Mutations in a minibinder against a surface-adhesin protein E-like domain

The binder covered a patch formed mostly by β-strands, where valines and aromatic side chains lay alongside charged residues. This surface belonged to a surface-adhesin protein E-like domain-containing protein from Burkholderiales. All structures and outcomes below were computed, and binding was never measured.

Target sequence: MTFLRPALAALILSTPFLPAQAGWTELGGNEQVTFYADFDGVNKSKDAVAIWTLVDSKKPRTYEGKVFSSVRTQFEFQCAGPKVRERETRFHAGAMAAGELVASYKVEEPAWEPVTGGTVKDALAQELCKPAAAK

Starting binder sequence: MERILKIDDYSFVLFRLEKDEDGLKFLEASVYRIINGTPVLEEEYVIYSEEEFELFLDILKEKFPDDEDFEEVIEQIRNIWDEFWLSIVLSFI

Predicted starting complex, target first:
Amino acid sequence: MTFLRPALAALILSTPFLPAQAGWTELGGNEQVTFYADFDGVNKSKDAVAIWTLVDSKKPRTYEGKVFSSVRTQFEFQCAGPKVRERETRFHAGAMAAGELVASYKVEEPAWEPVTGGTVKDALAQELCKPAAAK
Amino acid sequence: MERILKIDDYSFVLFRLEKDEDGLKFLEASVYRIINGTPVLEEEYVIYSEEEFELFLDILKEKFPDDEDFEEVIEQIRNIWDEFWLSIVLSFI
């Protein structure tokens, strides 16, 4: 039975309701979380490229007495390397960055770290740092 | 990042956020016993997931039965896990 092919292909090619057009592209997940990135919100500078990601937790979690269900993280990539750092983290009460912003942390000069091979961040770095994307 | 948690007068756990050879992060839980005033490492646990964390808690419950304050210790360990959880998850993405 090939239930997924016709519906998926038709919807992706012809409909404006695709989640990627709404800003969040699903990158993967496990039993605890689903990961997304906002490729429409990529911010390029001379030496780096920034992208917002979203961790959507499948159940509410608690951090420092605050309950959240999703977290947006702005990663910044240096394509030479490549290297990555976390610039800002925003905790949301609801799924998919909905509801109250319950906590926010911004680091003025975060340390750069090597990108770990075989991760979603590695795939993001490769995509954001492609010659066509970088040029 | 480290956290030390006293279990009782003779035992504590040191929690550390560590990174493996592939750059993935995990919580290392090192259980110590105090023998003649000296901390002695009894066992270390490597925790990458919620499932492994719950197994670690089950092991601790077997090691420290009948402790009246142990439920409060477990709650504190869960709060510590919540503090490390996001860093570990982010290392996998």
């Amino acid at each position: 039975m090939t239930f997924l092919r016709p519906a998926l292909a038709a919807l992706i090619l012809s409909t404006p309701f695709l989640p990627a057009q709404a800003g969040w592209t699903e990158l993967g997940g496990n039993e605890q979380v689903t990961f997304y990135a906002d490729f429409d919100g990529v911010n390029k500078s001379k030496d780096a490229v920034a992208i917002w990601t979203l961790v959507d937790s499948k159940k509410p979690r608690t951090y420092e007495g605050k309950v959240f269900s999703s977290v947006r993280t702005q990663f910044e990539f240096q394509c030479a390397g490549p290297k990555v750092r976390e610039r800002e983290t925003r905790f949301h009460a609801g799924a998919m960055a909905a509801g109250e912003l319950v906590a926010s942390y911004k680091v003025e000069e975060p340390a750069w770290e090597p990108v770990t091979g075989g991760t979603v961040k590695d795939a993001l770095a490769q995509e954001l740092c492609k010659p066509a994307a970088a040029k | 990042m480290e956290r030390i948690l006293k279990i009782d007068d003779y035992s504590f756990v040191l929690f550390r956020l560590e990174k493996d050879e592939d750059g993935l992060k995990f919580l290392e839980a090192s259980v110590y016993r105090i023998i003649n005033g000296t901390p002695v490492l009894e066992e270390e646990y490597v925790i990458y997931s919620e499932e492994e964390f719950e197994l670690f808690l089950d092991i601790l419950k077997e090691k420290f039965p009948d402790d009246e304050d142990f439920e409060e210790v477990i709650e504190q360990i869960r709060n510590i896990w919540d503090e490390f959880w996001l860093s570990i998850v982010l290392s996998f993405i």

The 93-residue binder met the target mainly through its second helix. Each variant was made from, and compared with, the best design up to that point, called the reference. All mutations were in the binder.

1. Aspartate 22 was changed to asparagine and aspartate 82 to alanine. Asp22, in a loop, grazed target Thr116, while Asp82, in the second helix, formed a salt bridge with target Arg61. Predicted affinity was lower. The binder shifted, with Ala82 against target Tyr63 and Phe91 and Asn22 lacking a steady partner. Salt bridges from binder positions 82 and 19 disappeared, a loss that probably outweighed the new packing.

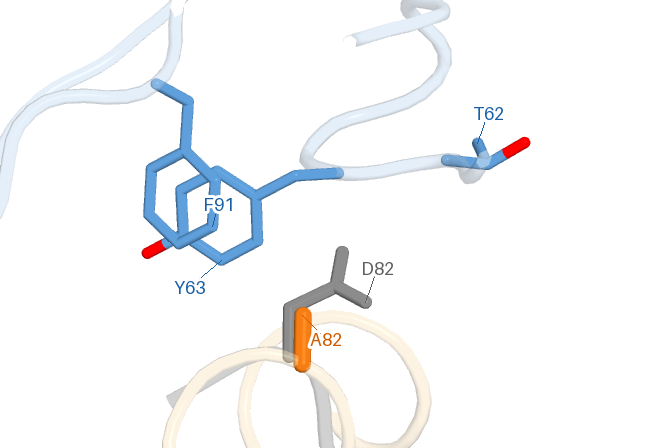
Aspartate 82 (gray) to alanine (orange) near target Thr62, Tyr63 and Phe91 (blue), with the old binder overlaid on the new pose. Only one of the repeated predictions is pictured each time, with dashes for its possible hydrogen bonds; the description keeps to bonds found in a majority of the models.

2. Leucine 90, in the second helix, made a backbone hydrogen bond with target Lys121 and was mutated to glutamate. This was expected to reduce affinity. The binder could not be placed reliably, perhaps because a carboxylate was poorly suited to the space near target Phe75 and Glu86.

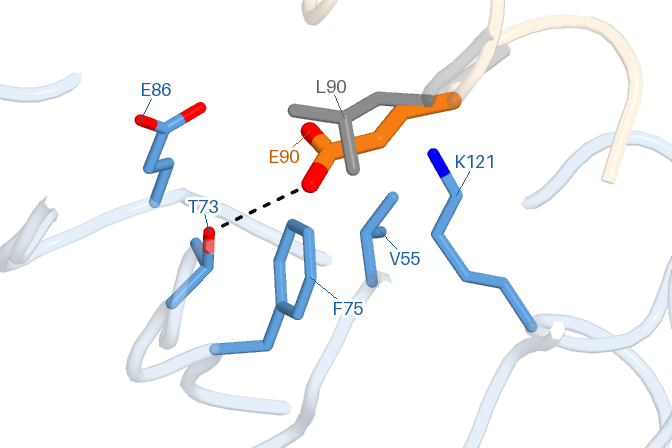
Leucine 90 to glutamate, with target Thr73, Phe75, Glu86 and Lys121.

3. In the same helix, valine 89 was changed to leucine and phenylalanine 92 to tyrosine. Val89 rested against target Val33, and Phe92 brushed target Thr119. Predicted affinity was much lower, and the binding position became uncertain. The longer leucine may have crowded the strands, although the added hydroxyl could also have contributed.

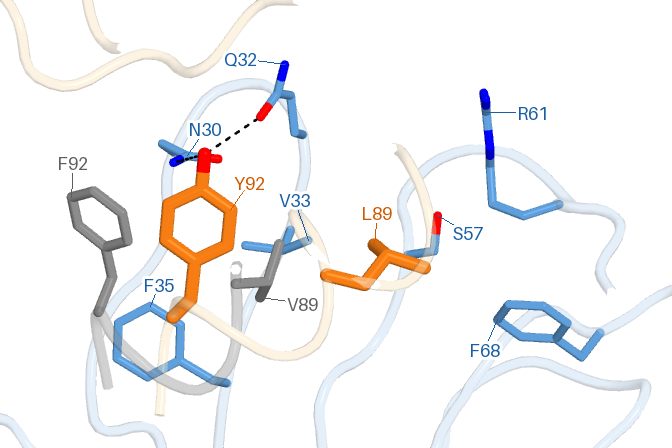
Valine 89 to leucine and phenylalanine 92 to tyrosine, with target Gln32, Val33 and Phe35.

4. This variant changed serine 49 to aspartate and glutamate 50 to glycine. Ser49, in a loop, had no lasting target contact, whereas Glu50, in the first helix, paired with target Arg61. The mutations were expected to reduce affinity greatly. No dependable complex emerged. Glycine removed a charge partner for the arginine and may also have loosened the helix.

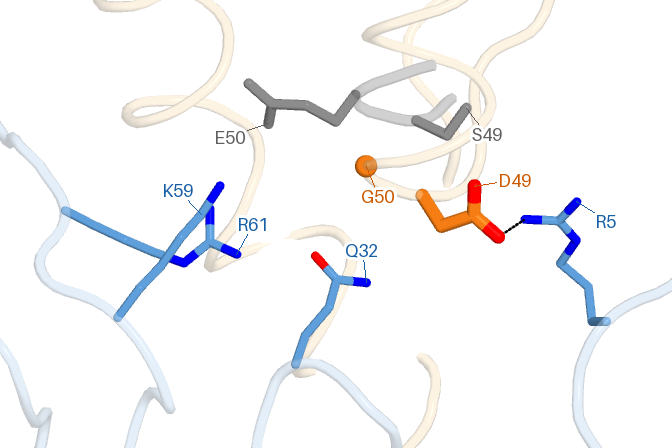
Serine 49 to aspartate and glutamate 50 to glycine, with target Lys59 and Arg61.

5. Lysine 19 was mutated to asparagine and isoleucine 93 to valine. Lys19, on the second strand, formed a salt bridge with target Glu113. The terminal Ile93 lay against target Phe35 and Val120, its backbone hydrogen-bonded to that of target Lys121. Predicted affinity was far lower, and the new contacts were unresolved. Either the lost charge or the shorter terminal side chain could have been responsible.

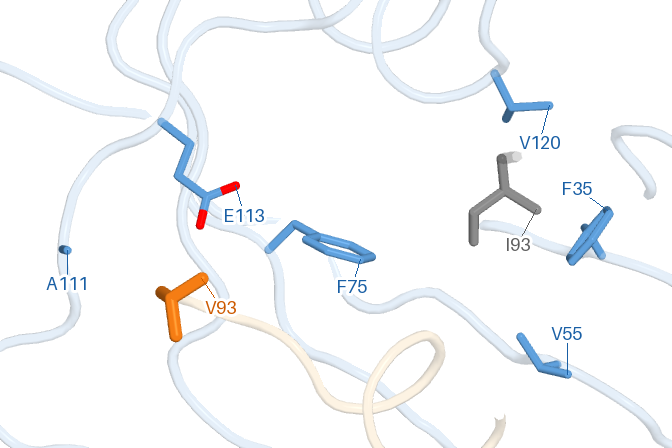
Isoleucine 93 to valine, overlaid on the reference pose, with target Phe35 and Val120.

6. Lysine 19 to aspartate was combined with glutamate 50 to glutamine, altering the partners of target Glu113 and Arg61. A large reduction in affinity was predicted, with no reliable placement. Aspartate probably repelled target Glu113, while neutral glutamine could not form a salt bridge.

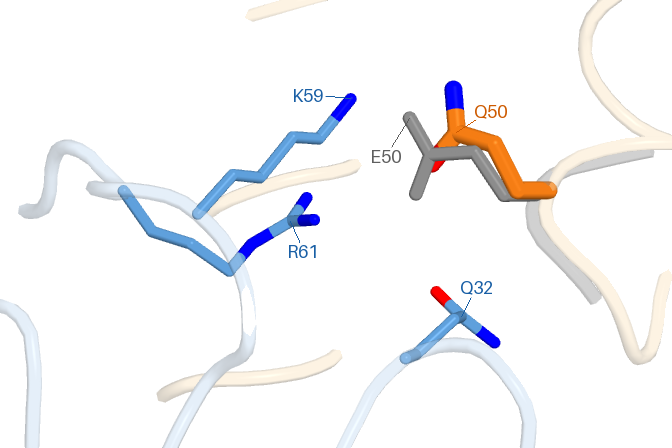
Glutamate 50 to glutamine, overlaid on the reference pose, with target Lys59 and Arg61.

7. Glutamate 50, paired with target Arg61, was changed to arginine, and isoleucine 93, against target Phe35 and Val120, to tyrosine. Predicted affinity was much lower. The complex was poorly defined, but repulsion between arginines and a poor fit for the bulky ring were both plausible causes.

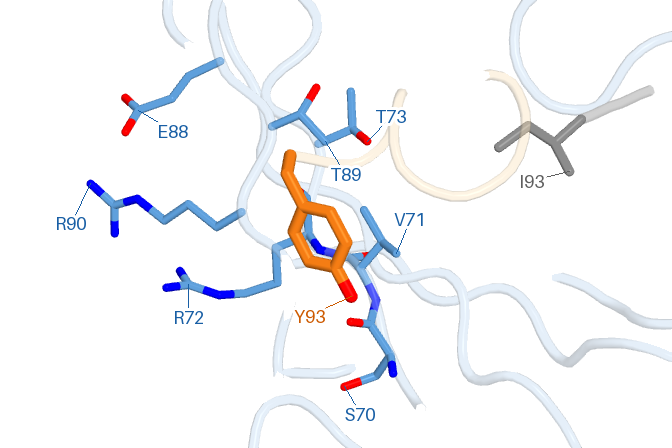
Isoleucine 93 to tyrosine, overlaid on the reference pose, with target Val71, Arg72 and Thr73.

8. The same two residues, with the same partners, were mutated differently: glutamate 50 to leucine and isoleucine 93 to glutamate. This was expected to reduce affinity sharply, and the binder's position was doubtful. The likely cost was removing a charge from a salt bridge while adding one to a nonpolar site.

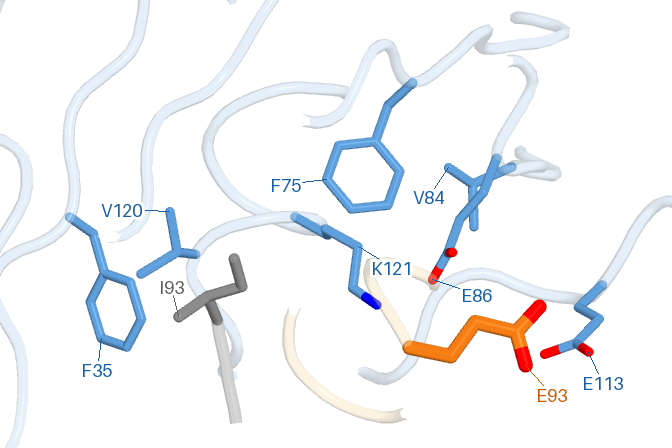
Isoleucine 93 to glutamate, overlaid on the reference pose, with target Phe35, Val120 and Lys121.

9. Tryptophan 81, a second-helix residue in light contact with target Arg61, was changed to aspartate. Predicted affinity was far lower, with no trustworthy arrangement of the chains. So marginal a contact did not explain the loss; the tryptophan may have supported the binder's own fold.

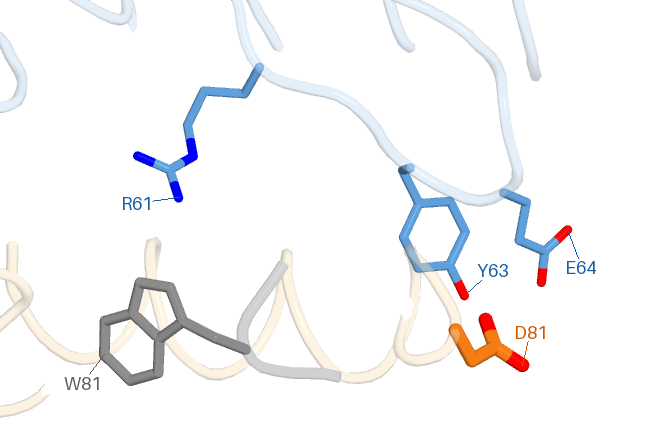
Tryptophan 81 to aspartate, overlaid on the reference pose, with target Arg61, Tyr63 and Glu64.

10. Phenylalanine 26 was mutated to tyrosine and glutamate 83 to serine. Phe26, on the third strand, had no steady target contact, while Glu83, in the second helix, leaned on target Tyr63. Predicted affinity was higher, and this variant became the reference. Tyr26 gained no target partner, and Ser83 only grazed the ring. A small neutral residue may have suited that spot, but the contacts gave no clear explanation, and neither mutation was tested alone.

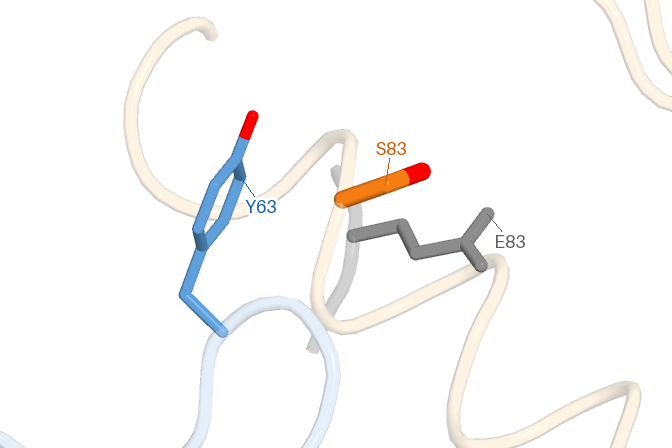
Glutamate 83 to serine, beside target Tyr63.

11. Aspartate 22 was changed to alanine and aspartate 82 to phenylalanine. Asp22 brushed target Thr116, while Asp82 paired with target Arg61 and now also touched target Thr62. The pair was expected to reduce affinity greatly. New contacts could not be assigned, but as in variant 1, losing the salt bridge was a likely cause.

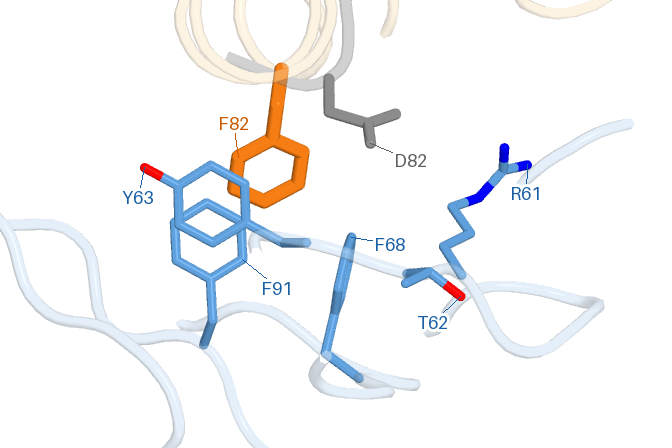
Aspartate 82 to phenylalanine, with target Arg61, Thr62 and Tyr63.

12. Lysine 19 to tryptophan accompanied isoleucine 93 to glutamine. Lys19 paired with target Glu113, and Ile93 sat against target Phe35 and Val120, with backbone hydrogen bonds to target Val120 and Lys121. Predicted affinity was much lower, and no convincing complex resulted. The variant probably sacrificed both a charge pair and nonpolar packing.

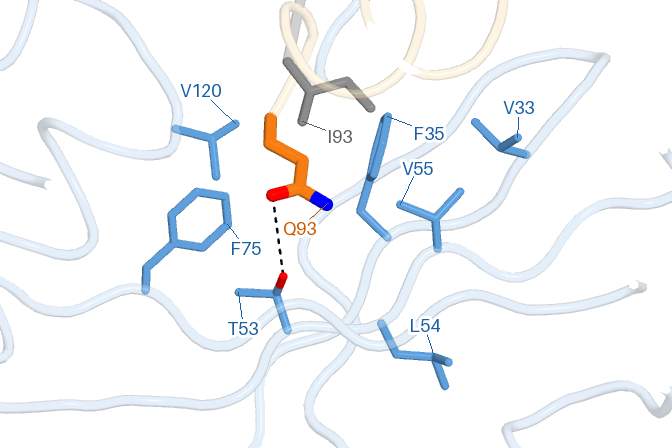
Isoleucine 93 to glutamine, with target Phe35, Val55 and Val120.

13. In the second helix, tryptophan 85 was mutated to valine and leucine 86 to isoleucine. Trp85 hydrogen-bonded to target Gln32 and lay against target Val33, Arg61 and Phe68; Leu86 touched target Val71 and Phe91. Affinity was predicted to fall steeply, and the placement was uncertain. Valine was probably too small to cover the surface beneath the indole ring.

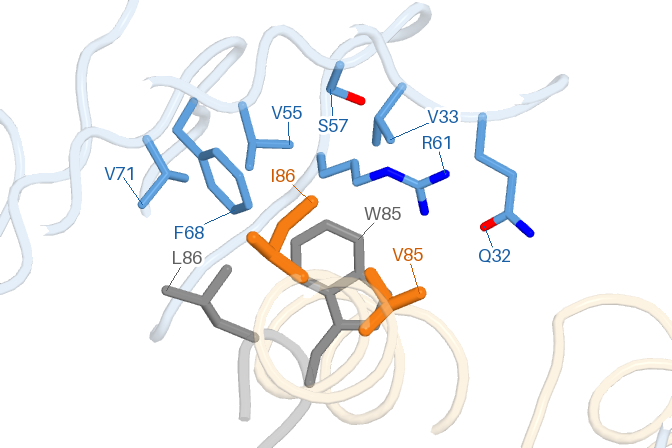
Tryptophan 85 to valine and leucine 86 to isoleucine, with target Val33, Arg61, Phe68 and Val71.

14. Tryptophan 85, with those same contacts, was changed to leucine, and leucine 90 to asparagine. Leu90 touched target Phe75 and retained its backbone hydrogen bond with target Lys121. Predicted affinity was far lower, leaving the interface undefined. Leucine may have been a poor substitute for the broad, flat indole, though this variant could not separate the two mutations.

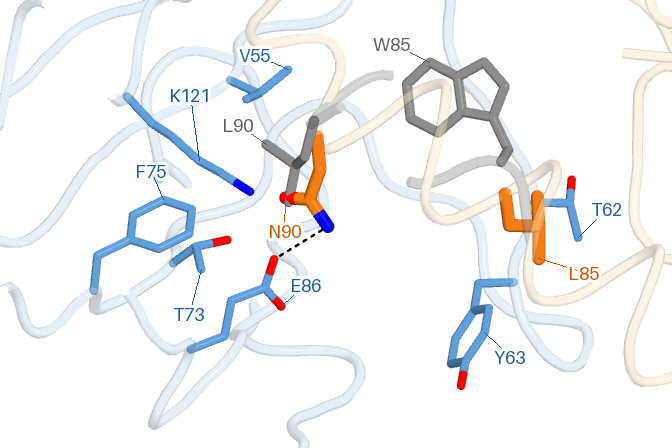
Tryptophan 85 to leucine and leucine 90 to asparagine, with target Val55, Thr73 and Phe75.

15. Leucine 86, against target Val71 and Phe91, was mutated to isoleucine alone. This was expected to enhance affinity, and it was carried forward. Ile86 kept both partners and added target Val55, suggesting that its β-branched shape fitted the strands better. Binder Glu50 gained a salt bridge with target Lys59, and binder Asp82 a hydrogen bond to the backbone of target Thr62. These gains apparently outweighed the loss of contacts from binder Trp85, Val89 and Ile93 to target Gln32, Val33 and Lys121, respectively. The result also implicated the tryptophan mutation in the decline of variant 13.

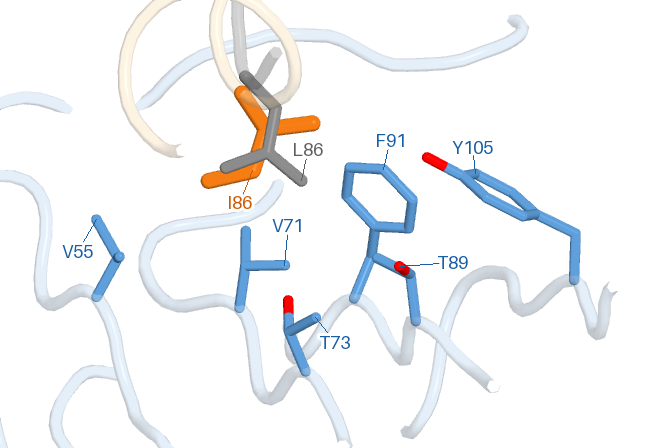
Leucine 86 to isoleucine, with target Val55, Val71 and Phe91.

16. Glutamate 51 was changed to alanine and leucine 90 to asparagine. Glu51, in the first helix, had no stable target partner; Leu90 touched target Thr73 and Phe75 and made a backbone hydrogen bond with target Lys121. Predicted affinity was higher, and both mutations were kept. Asn90 preserved those contacts and added a hydrogen bond to target Thr73, while Ala51 had no steady contact. A neutral amide may have suited this partly polar site where glutamate had not, although Ala51 could have helped by stabilizing its helix. The loss in variant 14 thus probably came from replacing tryptophan.

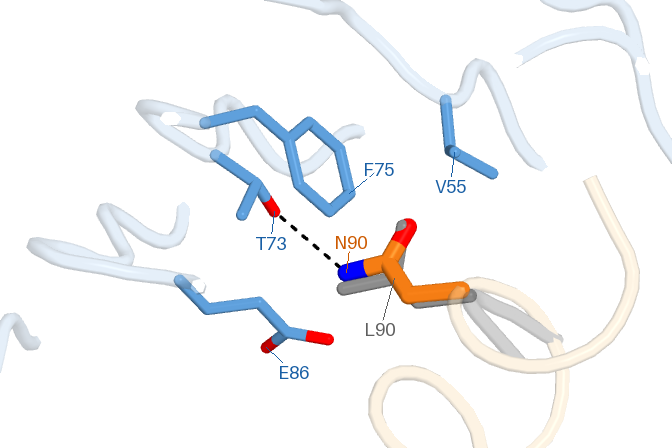
Leucine 90 to asparagine, with target Val55, Thr73, Phe75 and Glu86.

Variant 16 was the best design overall, with a confidently modelled interface and much higher predicted affinity than the starting binder. It carried Tyr26, Ala51, Ser83, Ile86 and Asn90.

Final binder sequence: MERILKIDDYSFVLFRLEKDEDGLKYLEASVYRIINGTPVLEEEYVIYSEAEFELFLDILKEKFPDDEDFEEVIEQIRNIWDSFWISIVNSFI

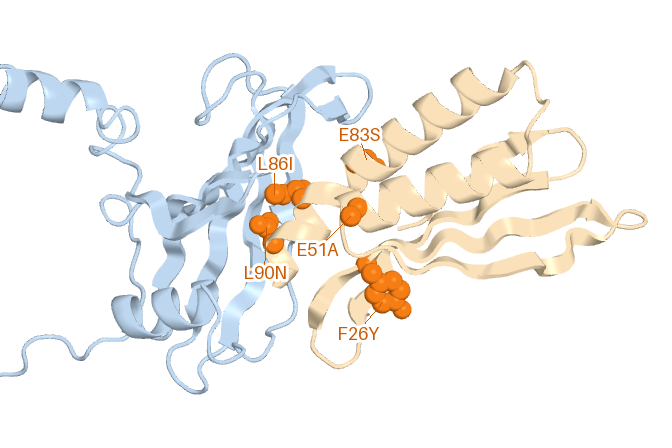
The final complex, with the target pale blue, the binder pale orange and the mutated side chains as orange spheres.

The predictions favored a helix laying closely fitted nonpolar side chains across the target's strands. They preferred tryptophan at binder position 85, over target Val33, Arg61 and Phe68, and isoleucine at 86, against target Val55, Val71 and Phe91. Valine at 89 and a terminal isoleucine at 93, on target Phe35 and Val120, completed this face, while position 90 appeared to suit a neutral hydrogen-bonding partner for target Thr73. Around this core they favored complementary charges: acids at binder positions 50 and 82 for target Arg61, with Glu50 also reaching target Lys59, and lysine at 19 for target Glu113. They disfavored aspartate at 81, glutamate at 90 and smaller side chains at 85. Removing the salt bridges, enlarging Val89 or replacing Ile93 also accompanied lower predicted affinity, although that evidence came only from paired mutations.